# Tuning a nanobody against a Verrucomicrobiota plasmid stabilization protein

The starting design was a 125-residue nanobody whose three CDR loops sat across a strand and the neighboring helices of its target, a plasmid stabilization system protein from Verrucomicrobiota.

Target sequence: MGGYEVFMHLTVLESVPKSGAQRQRIMNFIRSLREKPDTPGDFLDKDTSLRVRQVKIVGDYAITYWVDAPVKAVMVVDVRLADN

Starting nanobody: QVQLVESGGGSVQAGGSLRLSCAASGNGFVILRMGWFRQGPGKEREGVASISTDEGRTYYTDSVKGRFTISQDNAKNTIYLQMNSLKPEDTAMYFCAGRLTFTDYWDKPSEYHYWGRGTQVTVSS

Computed backbone of the complex, before any changes:
């Protein structure tokens, strides 16, 4: 069984820390979605098209992604500082 | 839809240098791997050099190590191939290629989704 393809919007790479441990933790999480696309986030949200998205907190950052299971893809669409 | 546009090809005498550029445009997604392939007359397309755009890790085929250098600019939408100490056997059409997702392989053409039209490099004795 092949893994999923993980796509990143350009803003994701622009928004991760430029270097350091938090960058590595975030990129490692994103890479892990190849093998574990059903990883649950810490909460859900919806975009303006009502698509349900997973939001995972990694360090100080919130990573937003959704799974397109019919084509075996994960779309990583946002990384931003987490707000409480 | 990603477009890749190569430039910098040409003719040079053995021992000379050329610098290829590949500009990527379009689409809104990260191109996680970009690289250079080459194809000589009657030969299969072979990997030359590749870079992972997220981490900057580079890969080279053995015949070009120490002579060719792949790099990317700060904007990460353009890659370069600095080719030094060129030899006649480096003569080929050079293609830029791009892949949007993670891969374990750097030198397999089937792993790349987008391709430029190619730029000719000719090295004469």
């Amino acid at each position: 069984m092949g893994g999923y393809e993980v796509f990143m919007h350009l803003t994701v790479l622009e928004s991760v820390p430029k270097s350091g441990a938090q960058r590595q933790r975030i990129m490692n999480f994103i890479r892990s979605l190849r093998e574990k696309p059903d990883t649950p986030g810490d909460f859900l949200d919806k975009d303006t098209s009502l698509r349900v998205r997973q939001v995972k907190i990694v360090g100080d950052y919130a990573i937003t992604y959704w799974v397109d299971a019919p084509v075996k893809a994960v779309m990583v669409v946002d990384v931003r500082l987490a707000d409480n | 839809q990603v477009q890749l546009v190569e430039s910098g090809g040409g003719s040079v005498q053995a021992g000379g240098s050329l610098r290829l550029s590949c500009a990527a445009s379009g689409n809104g997604f990260v191109i996680l791997r970009m690289g250079w392939f080459r194809q000589g007359p009657g030969k299969e397309r072979e990997g030359v050099a590749s870079i992972s755009t997220d981490e900057g890790r580079t890969y080279y085929t053995d015949s070009v190590k120490g002579r060719f250098t792949i790099s990317q600019d700060n904007a990460k939408n353009t890659i370069y191939l600095q080719m030094n100490s060129l030899k006649p056997e480096d003569t080929a059409m050079y293609f830029c290629a791009g892949r949007l997702t993670f891969t374990d392989y750097w030198d397999k053409p089937s792993e790349y989704h987008y391709w430029g039209r190619g730029t000719q490099v000719t090295v004469s004795s």

Numbering runs sequentially along each chain, without an antibody scheme. Nothing was measured in a lab: every structure and every mutation's effect was computed.

In CDR1, the nanobody's Gly28 and Val30 formed backbone hydrogen bonds with the target's Leu10 and Met8, while its Phe29 rested against target Phe7, His9 and Met75. In CDR2, Asp54 and Glu55 paired with target Arg31. CDR3 ran from Arg99, salt-bridged to target Glu5, through Leu100, Thr101 and Phe102 along the target strand, to Asp104, salt-bridged to target Arg34.

Each trial mutated the nanobody's best version so far, called the template, and was compared with it.

## CDR1 and CDR3 along the target strand

Trial 1 changed Gly28 to Ala and Thr101 to Ser. This variant was a keeper, predicted to bind the target better. Ala28 retained the backbone hydrogen bond to target Leu10. Ser101 still hydrogen-bonded to target Glu5 but gave up threonine's contacts with Val6 and Phe7, while the nanobody's Phe29 picked up target Met8. Alanine may have stiffened CDR1, or serine may have fitted the strand more easily, but neither was tested alone. Both entered the template.

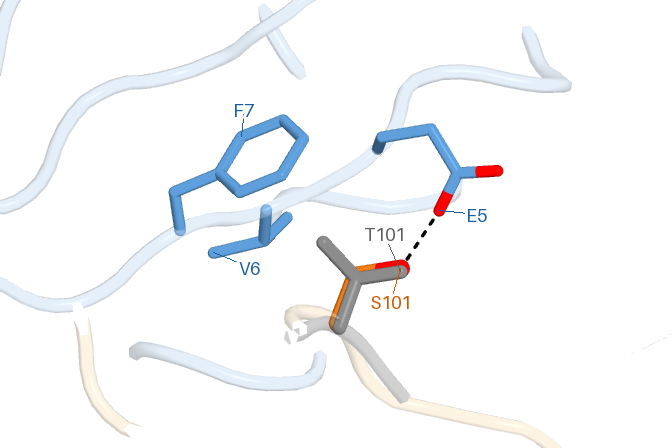
Thr101 to Ser beside target Glu5, Val6 and Phe7, with the old side chain gray, the new one orange and target residues blue. Here and below, any dashes link polar atoms that lie close in one sampled model; the text goes by what most predictions agree on, which may be fewer bonds.

In trial 2, Asn27 to Arg with Phe102 to Val probably left the nanobody binding far less tightly. Asn27 had only grazed target Leu10, but Phe102 had nestled among target Val6, Met27, Ile30, Arg31 and Arg34. The variant could not be placed reliably on the target. Valine may have been too small for that patch, though the arginine could also have contributed.

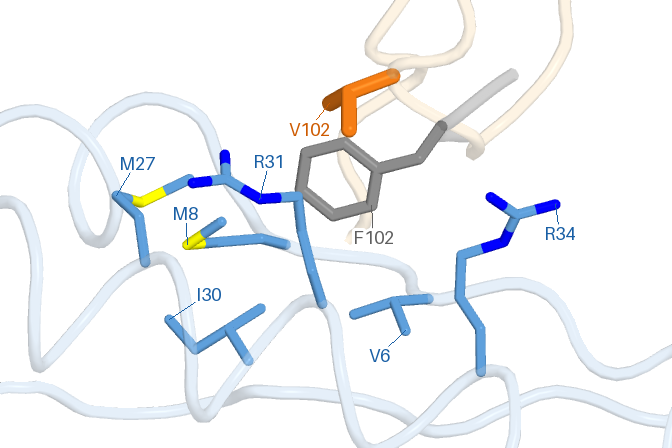
Phe102 to Val among target Val6, Met27, Ile30, Arg31 and Arg34.

The Phe102 to Glu variant of trial 3 lost a great deal of predicted affinity, and no dependable binding position emerged. Glutamate might seem a natural partner for target Arg31 and Arg34, but the ring had also covered Val6, Met27 and Ile30. The patch appeared to need nonpolar bulk more than an opposite charge.

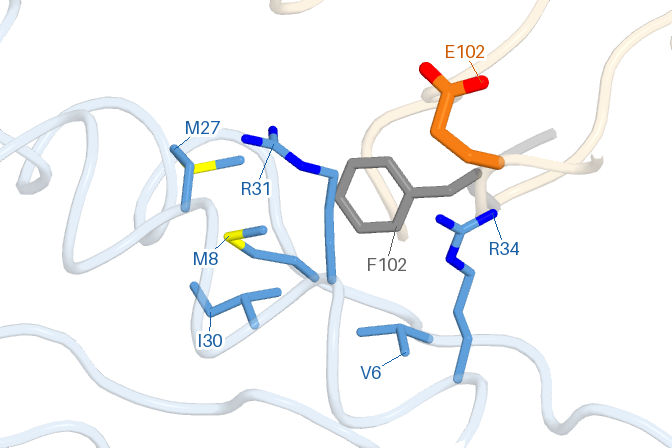
Phe102 to Glu among target Val6, Met27, Ile30, Arg31 and Arg34.

Trial 4 tried Ser101 to Ile. Relative to the template, predicted affinity was sharply lowered. Serine had hydrogen-bonded to target Glu5, whereas isoleucine has no hydroxyl and brings a larger, branched side chain. Either difference could have mattered, and the modelled complex was too uncertain to distinguish them.

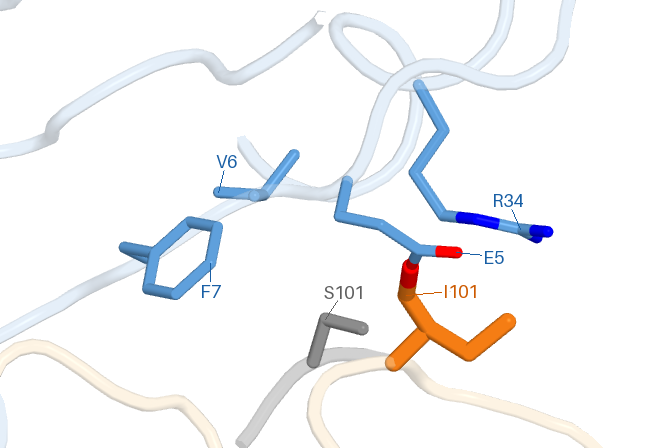
Ser101 to Ile near target Glu5, Val6, Phe7 and Arg34.

The Asn27 to Asp variant of trial 5 was one to drop, predicted to bind much worse and lacking a clear placement. Asparagine's faint touch on target Leu10 did not explain so large an effect. The new charge may have disturbed the neighboring stretch of CDR1 that bonded to the target's backbone.

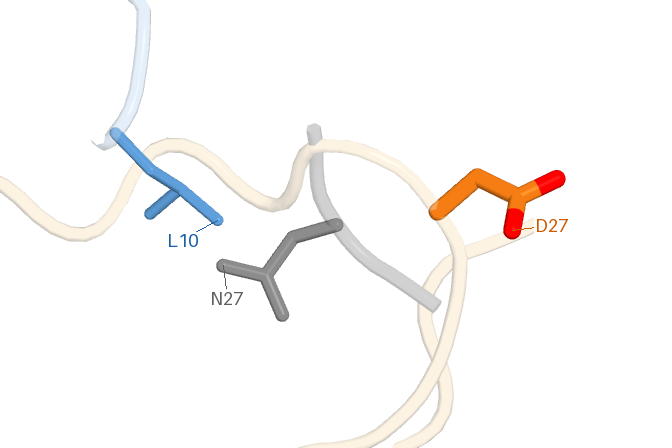
Asn27 to Asp near target Leu10, with the variant laid onto the earlier design's pose.

Trial 6 combined Asn27 to Ser with Phe102 to Lys, which probably left binding far weaker. No trustworthy complex was found. Lysine would have replaced the ring with a positive charge beside target Arg31 and Arg34, a plausible source of repulsion. The serine's share, at the edge near target Leu10, could not be separated out.

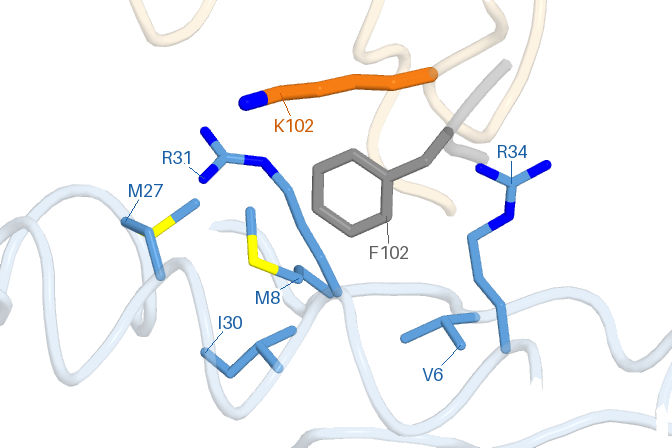
Phe102 to Lys among target Val6, Met27, Ile30, Arg31 and Arg34.

## CDR2 and the end of CDR1

In trial 7, the Ser52 to Asp variant gained predicted affinity. Neither residue at this CDR2 position touched the target consistently, so direct contacts offered no explanation. Aspartate may have steadied the loop or added to its attraction toward target Arg23 and Arg31 from a distance. Asp52 joined the template.

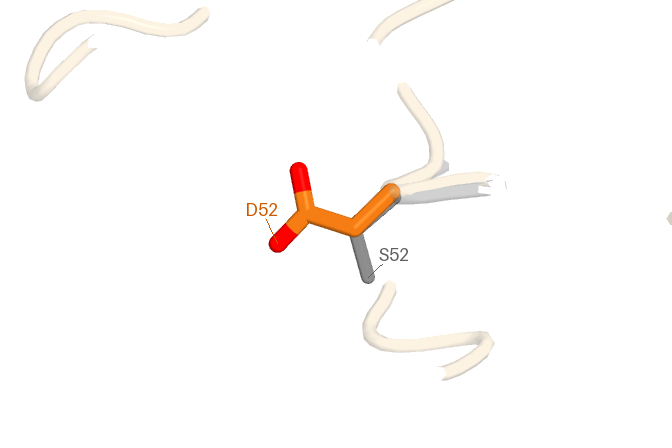
Ser52 to Asp, with no target residue close enough to be drawn.

Trial 8 paired Leu32 to Ala with Asp54 to Glu. Against the updated template, computed affinity was greatly lowered. Leu32 had only brushed target Val6 and Met8. Asp54 had lain against target Leu13 and Met27, made a backbone-involving hydrogen bond with Arg23 and formed a salt bridge with Arg31. The variant had no reliable placement. Glutamate's extra length may have spoiled that fit, or alanine may have left CDR1 poorly supported.

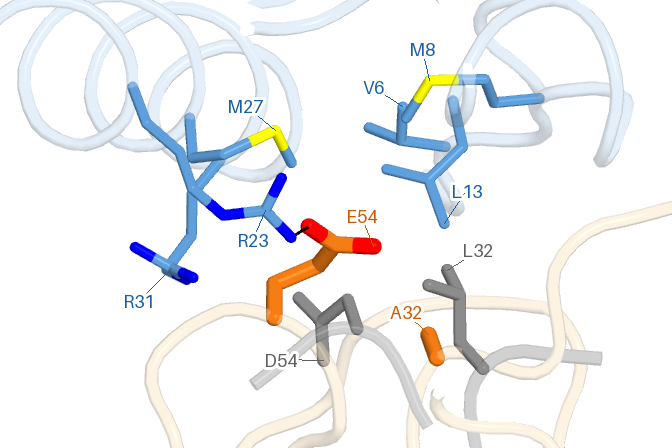
Leu32 to Ala and Asp54 to Glu near target Val6, Met8, Leu13, Arg23, Met27 and Arg31.

Trial 9's Leu32 to Pro variant was a discard, predicted to bind far worse, with its position on the target unresolved. Losing light contacts with target Val6 and Met8 seemed too little to account for this. Leucine may have supported the shape of CDR1, a role that neither alanine nor backbone-constraining proline would easily fill.

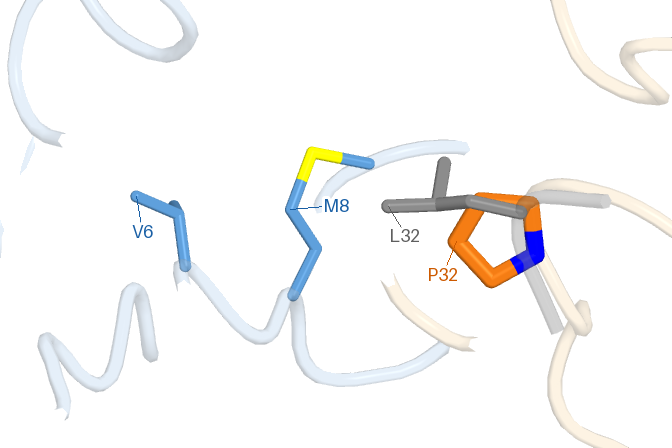
Leu32 to Pro near target Val6 and Met8, with the variant laid onto the earlier design's pose.

In trial 10, Arg33 to Lys probably left the nanobody binding more tightly. This CDR1 position had no persistent contact with the target before or after, and the charge stayed positive. Any benefit was presumably indirect, perhaps because the slimmer lysine sat more comfortably among the loops. Lys33 was carried forward alongside Ala28, Asp52 and Ser101.

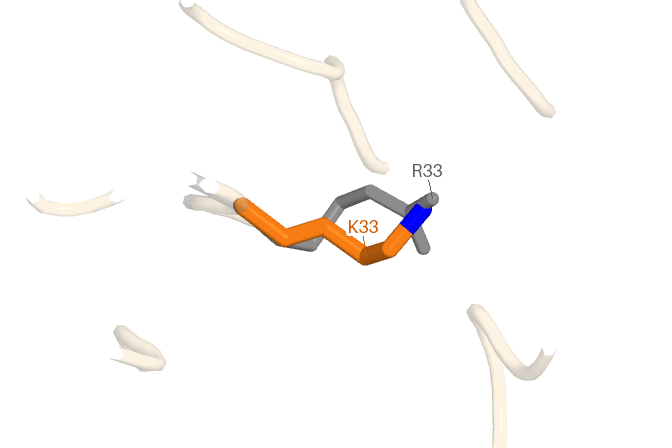
Arg33 to Lys, with no target residue close enough to be drawn.

## CDR3 between target Glu5 and Arg34

The Thr103 to Glu variant of trial 11 lost much of its predicted affinity. Threonine had just reached target Arg34, and although glutamate could in principle pair with it, no credible complex resulted. The nanobody's Asp104 already served that arginine, so an adjacent acid may have competed or distorted the loop.

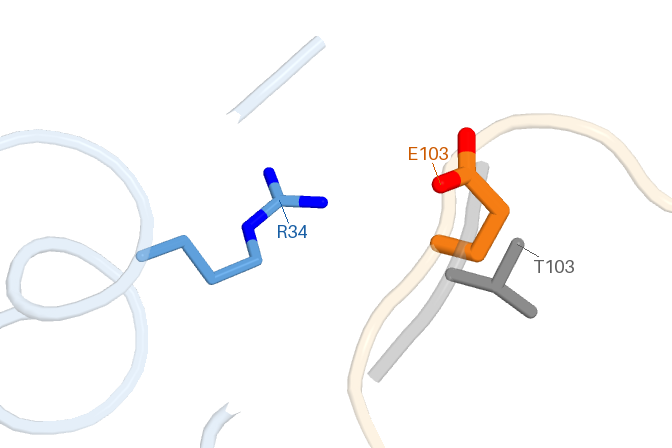
Thr103 to Glu near target Arg34.

Trial 12 changed Ser101 to Thr and Thr103 to Ser. Predicted affinity fell far below the template's, and the placement became uncertain. Ser101 had hydrogen-bonded to target Glu5 and, in this template, also touched Phe7, while Thr103 had skimmed Arg34. Both hydroxyls survived, which suggested sensitivity to shape. Threonine at 101 had been accommodated in the starting design, however, so it could not simply be blamed.

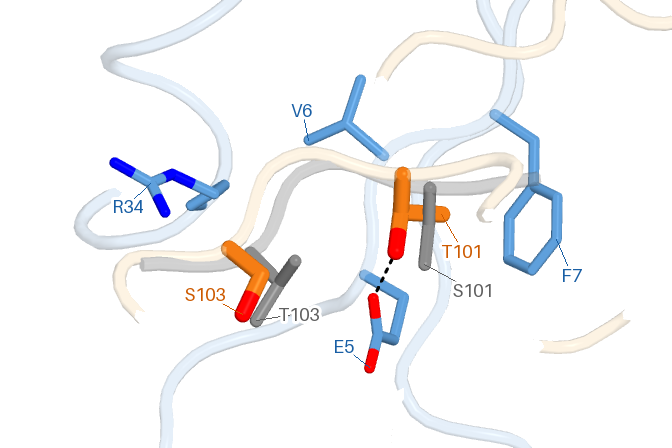
Ser101 to Thr and Thr103 to Ser near target Glu5, Val6, Phe7 and Arg34.

The Ser101 to Lys variant of trial 13 was rejected, with far worse binding predicted and no convincing arrangement on the target. Lysine offered a charge complementary to target Glu5, but it lies at the end of a long chain. It probably could not reproduce serine's short-range hydrogen bond while fitting beside target Phe7.

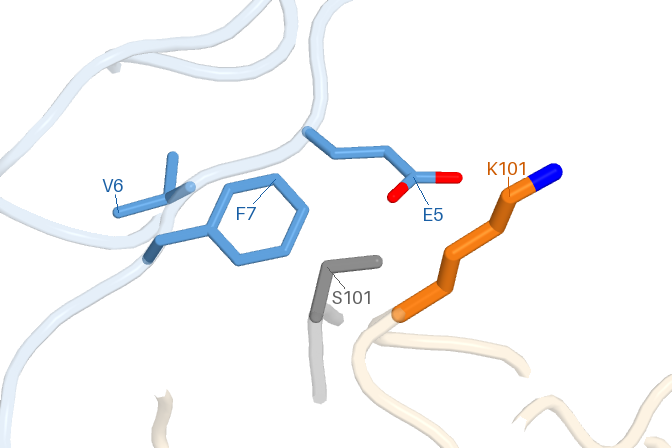
Ser101 to Lys near target Glu5, Val6 and Phe7.

In trial 14, Leu100 to Ile probably left the nanobody binding much less tightly. Leucine had leaned on target Phe7, whereas the variant could not be positioned with confidence. The two side chains share their size and nonpolar character, so isoleucine's branch next to the backbone may have been the problem.

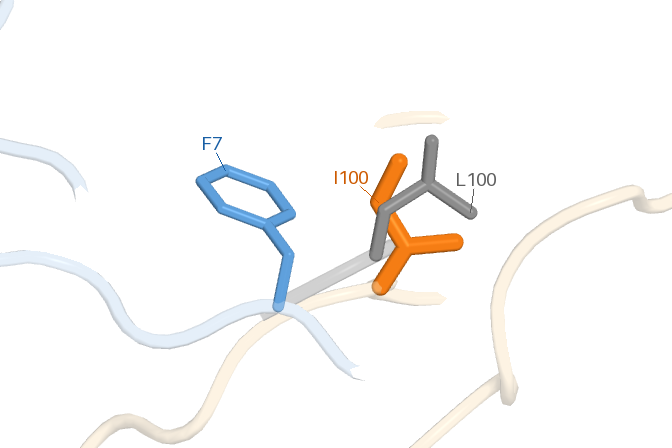
Leu100 to Ile beside target Phe7.

The Leu100 to Phe variant of trial 15 suffered a large loss of predicted affinity. Its ring still met target Phe7, and the nanobody's Leu32 settled against target Met8, but Ser101 lost its contact with Phe7. The larger side chain may have nudged CDR3 out of place. Together with isoleucine, this suggested that shape mattered here beyond hydrophobicity.

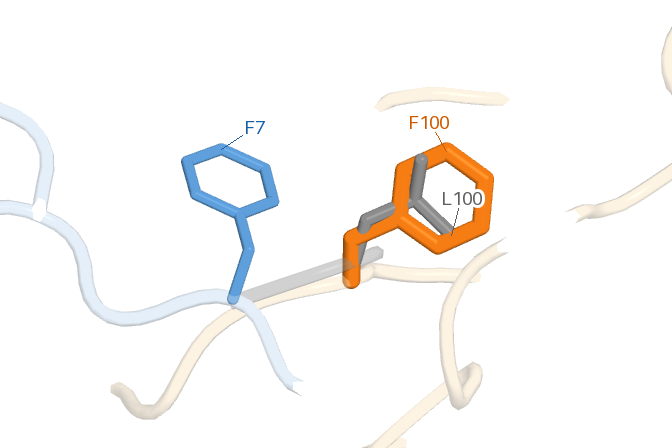
Leu100 to Phe beside target Phe7.

Trial 16 tested Phe102 to Asp. Compared with the template, modelled affinity was steeply lowered, with no dependable binding position. The ring had covered target Val6, Ile30, Arg31 and Arg34. Like glutamate, aspartate presumably left the nonpolar surface unfilled, whatever attraction the arginines offered.

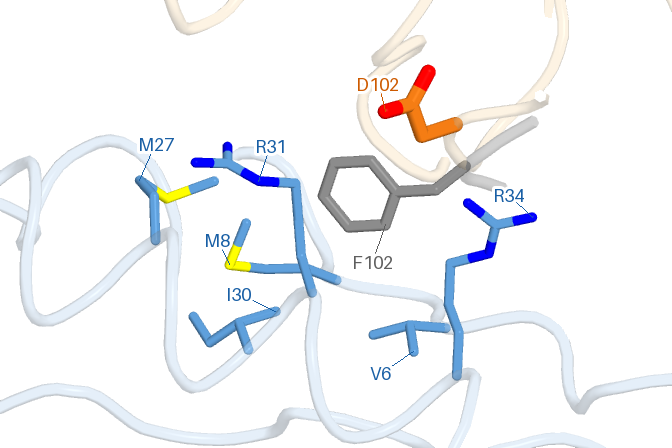
Phe102 to Asp among target Val6, Ile30, Arg31 and Arg34.

Trial 17's Ser101 to Val variant was set aside, predicted to bind far worse and without a reliable placement. Valine is close to threonine in shape but lacks a hydroxyl for target Glu5. With the isoleucine and lysine results, this pointed to a need for a small hydrogen-bonding side chain.

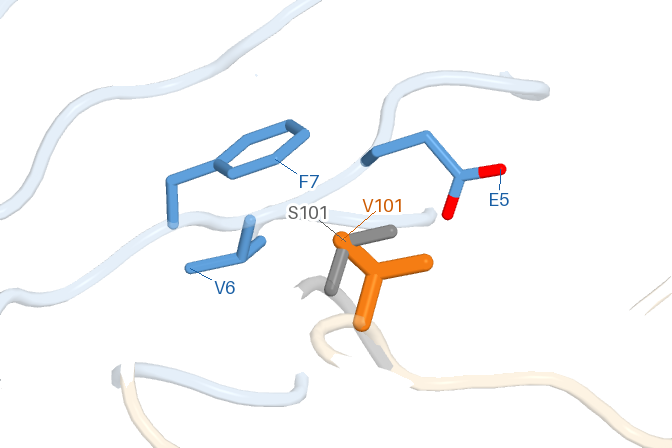
Ser101 to Val near target Glu5, Val6 and Phe7.

## The whole interface

The best design was the template from trial 10, carrying Gly28 to Ala, Arg33 to Lys, Ser52 to Asp and Thr101 to Ser. It was predicted to bind far better than the starting nanobody, although confidence in its modelled interface was only moderate.

Final nanobody: QVQLVESGGGSVQAGGSLRLSCAASGNAFVILKMGWFRQGPGKEREGVASIDTDEGRTYYTDSVKGRFTISQDNAKNTIYLQMNSLKPEDTAMYFCAGRLSFTDYWDKPSEYHYWGRGTQVTVSS

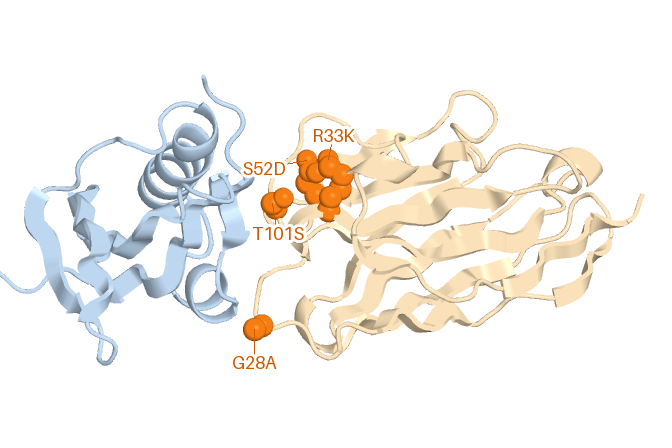
The final complex, with the target pale blue, the nanobody pale orange and the side chains that differ from the start as orange spheres.

## What the target wanted from a binder

Along the target's strand and adjoining Leu10, the predictions favored a CDR1 that bonded backbone to backbone through Ala28 and Val30, with Phe29 and Val30 supplying nonpolar cover. In CDR3 they favored leucine at 100 against target Phe7, small, hydroxyl-bearing serine at 101 for target Glu5, and a large aromatic at 102 against target Val6, Ile30, Arg31 and Arg34.

Complementary charges surrounded this core: nanobody Arg99 met target Glu5, Asp54 met Arg31, Glu55 met Arg23 and Arg31, and Asp104 met Arg34. These positions were never varied alone, so their individual worth remained unknown. Away from direct contact, the predictions preferred Asp52 and Lys33.

The changes to avoid, by these predictions, were acids at 27, 102 or 103, proline at 32, isoleucine or phenylalanine at 100, and nonpolar or long side chains at 101. Lightly touching positions proved sensitive too, so the predictions favored keeping Asn27, Leu32 and Thr103.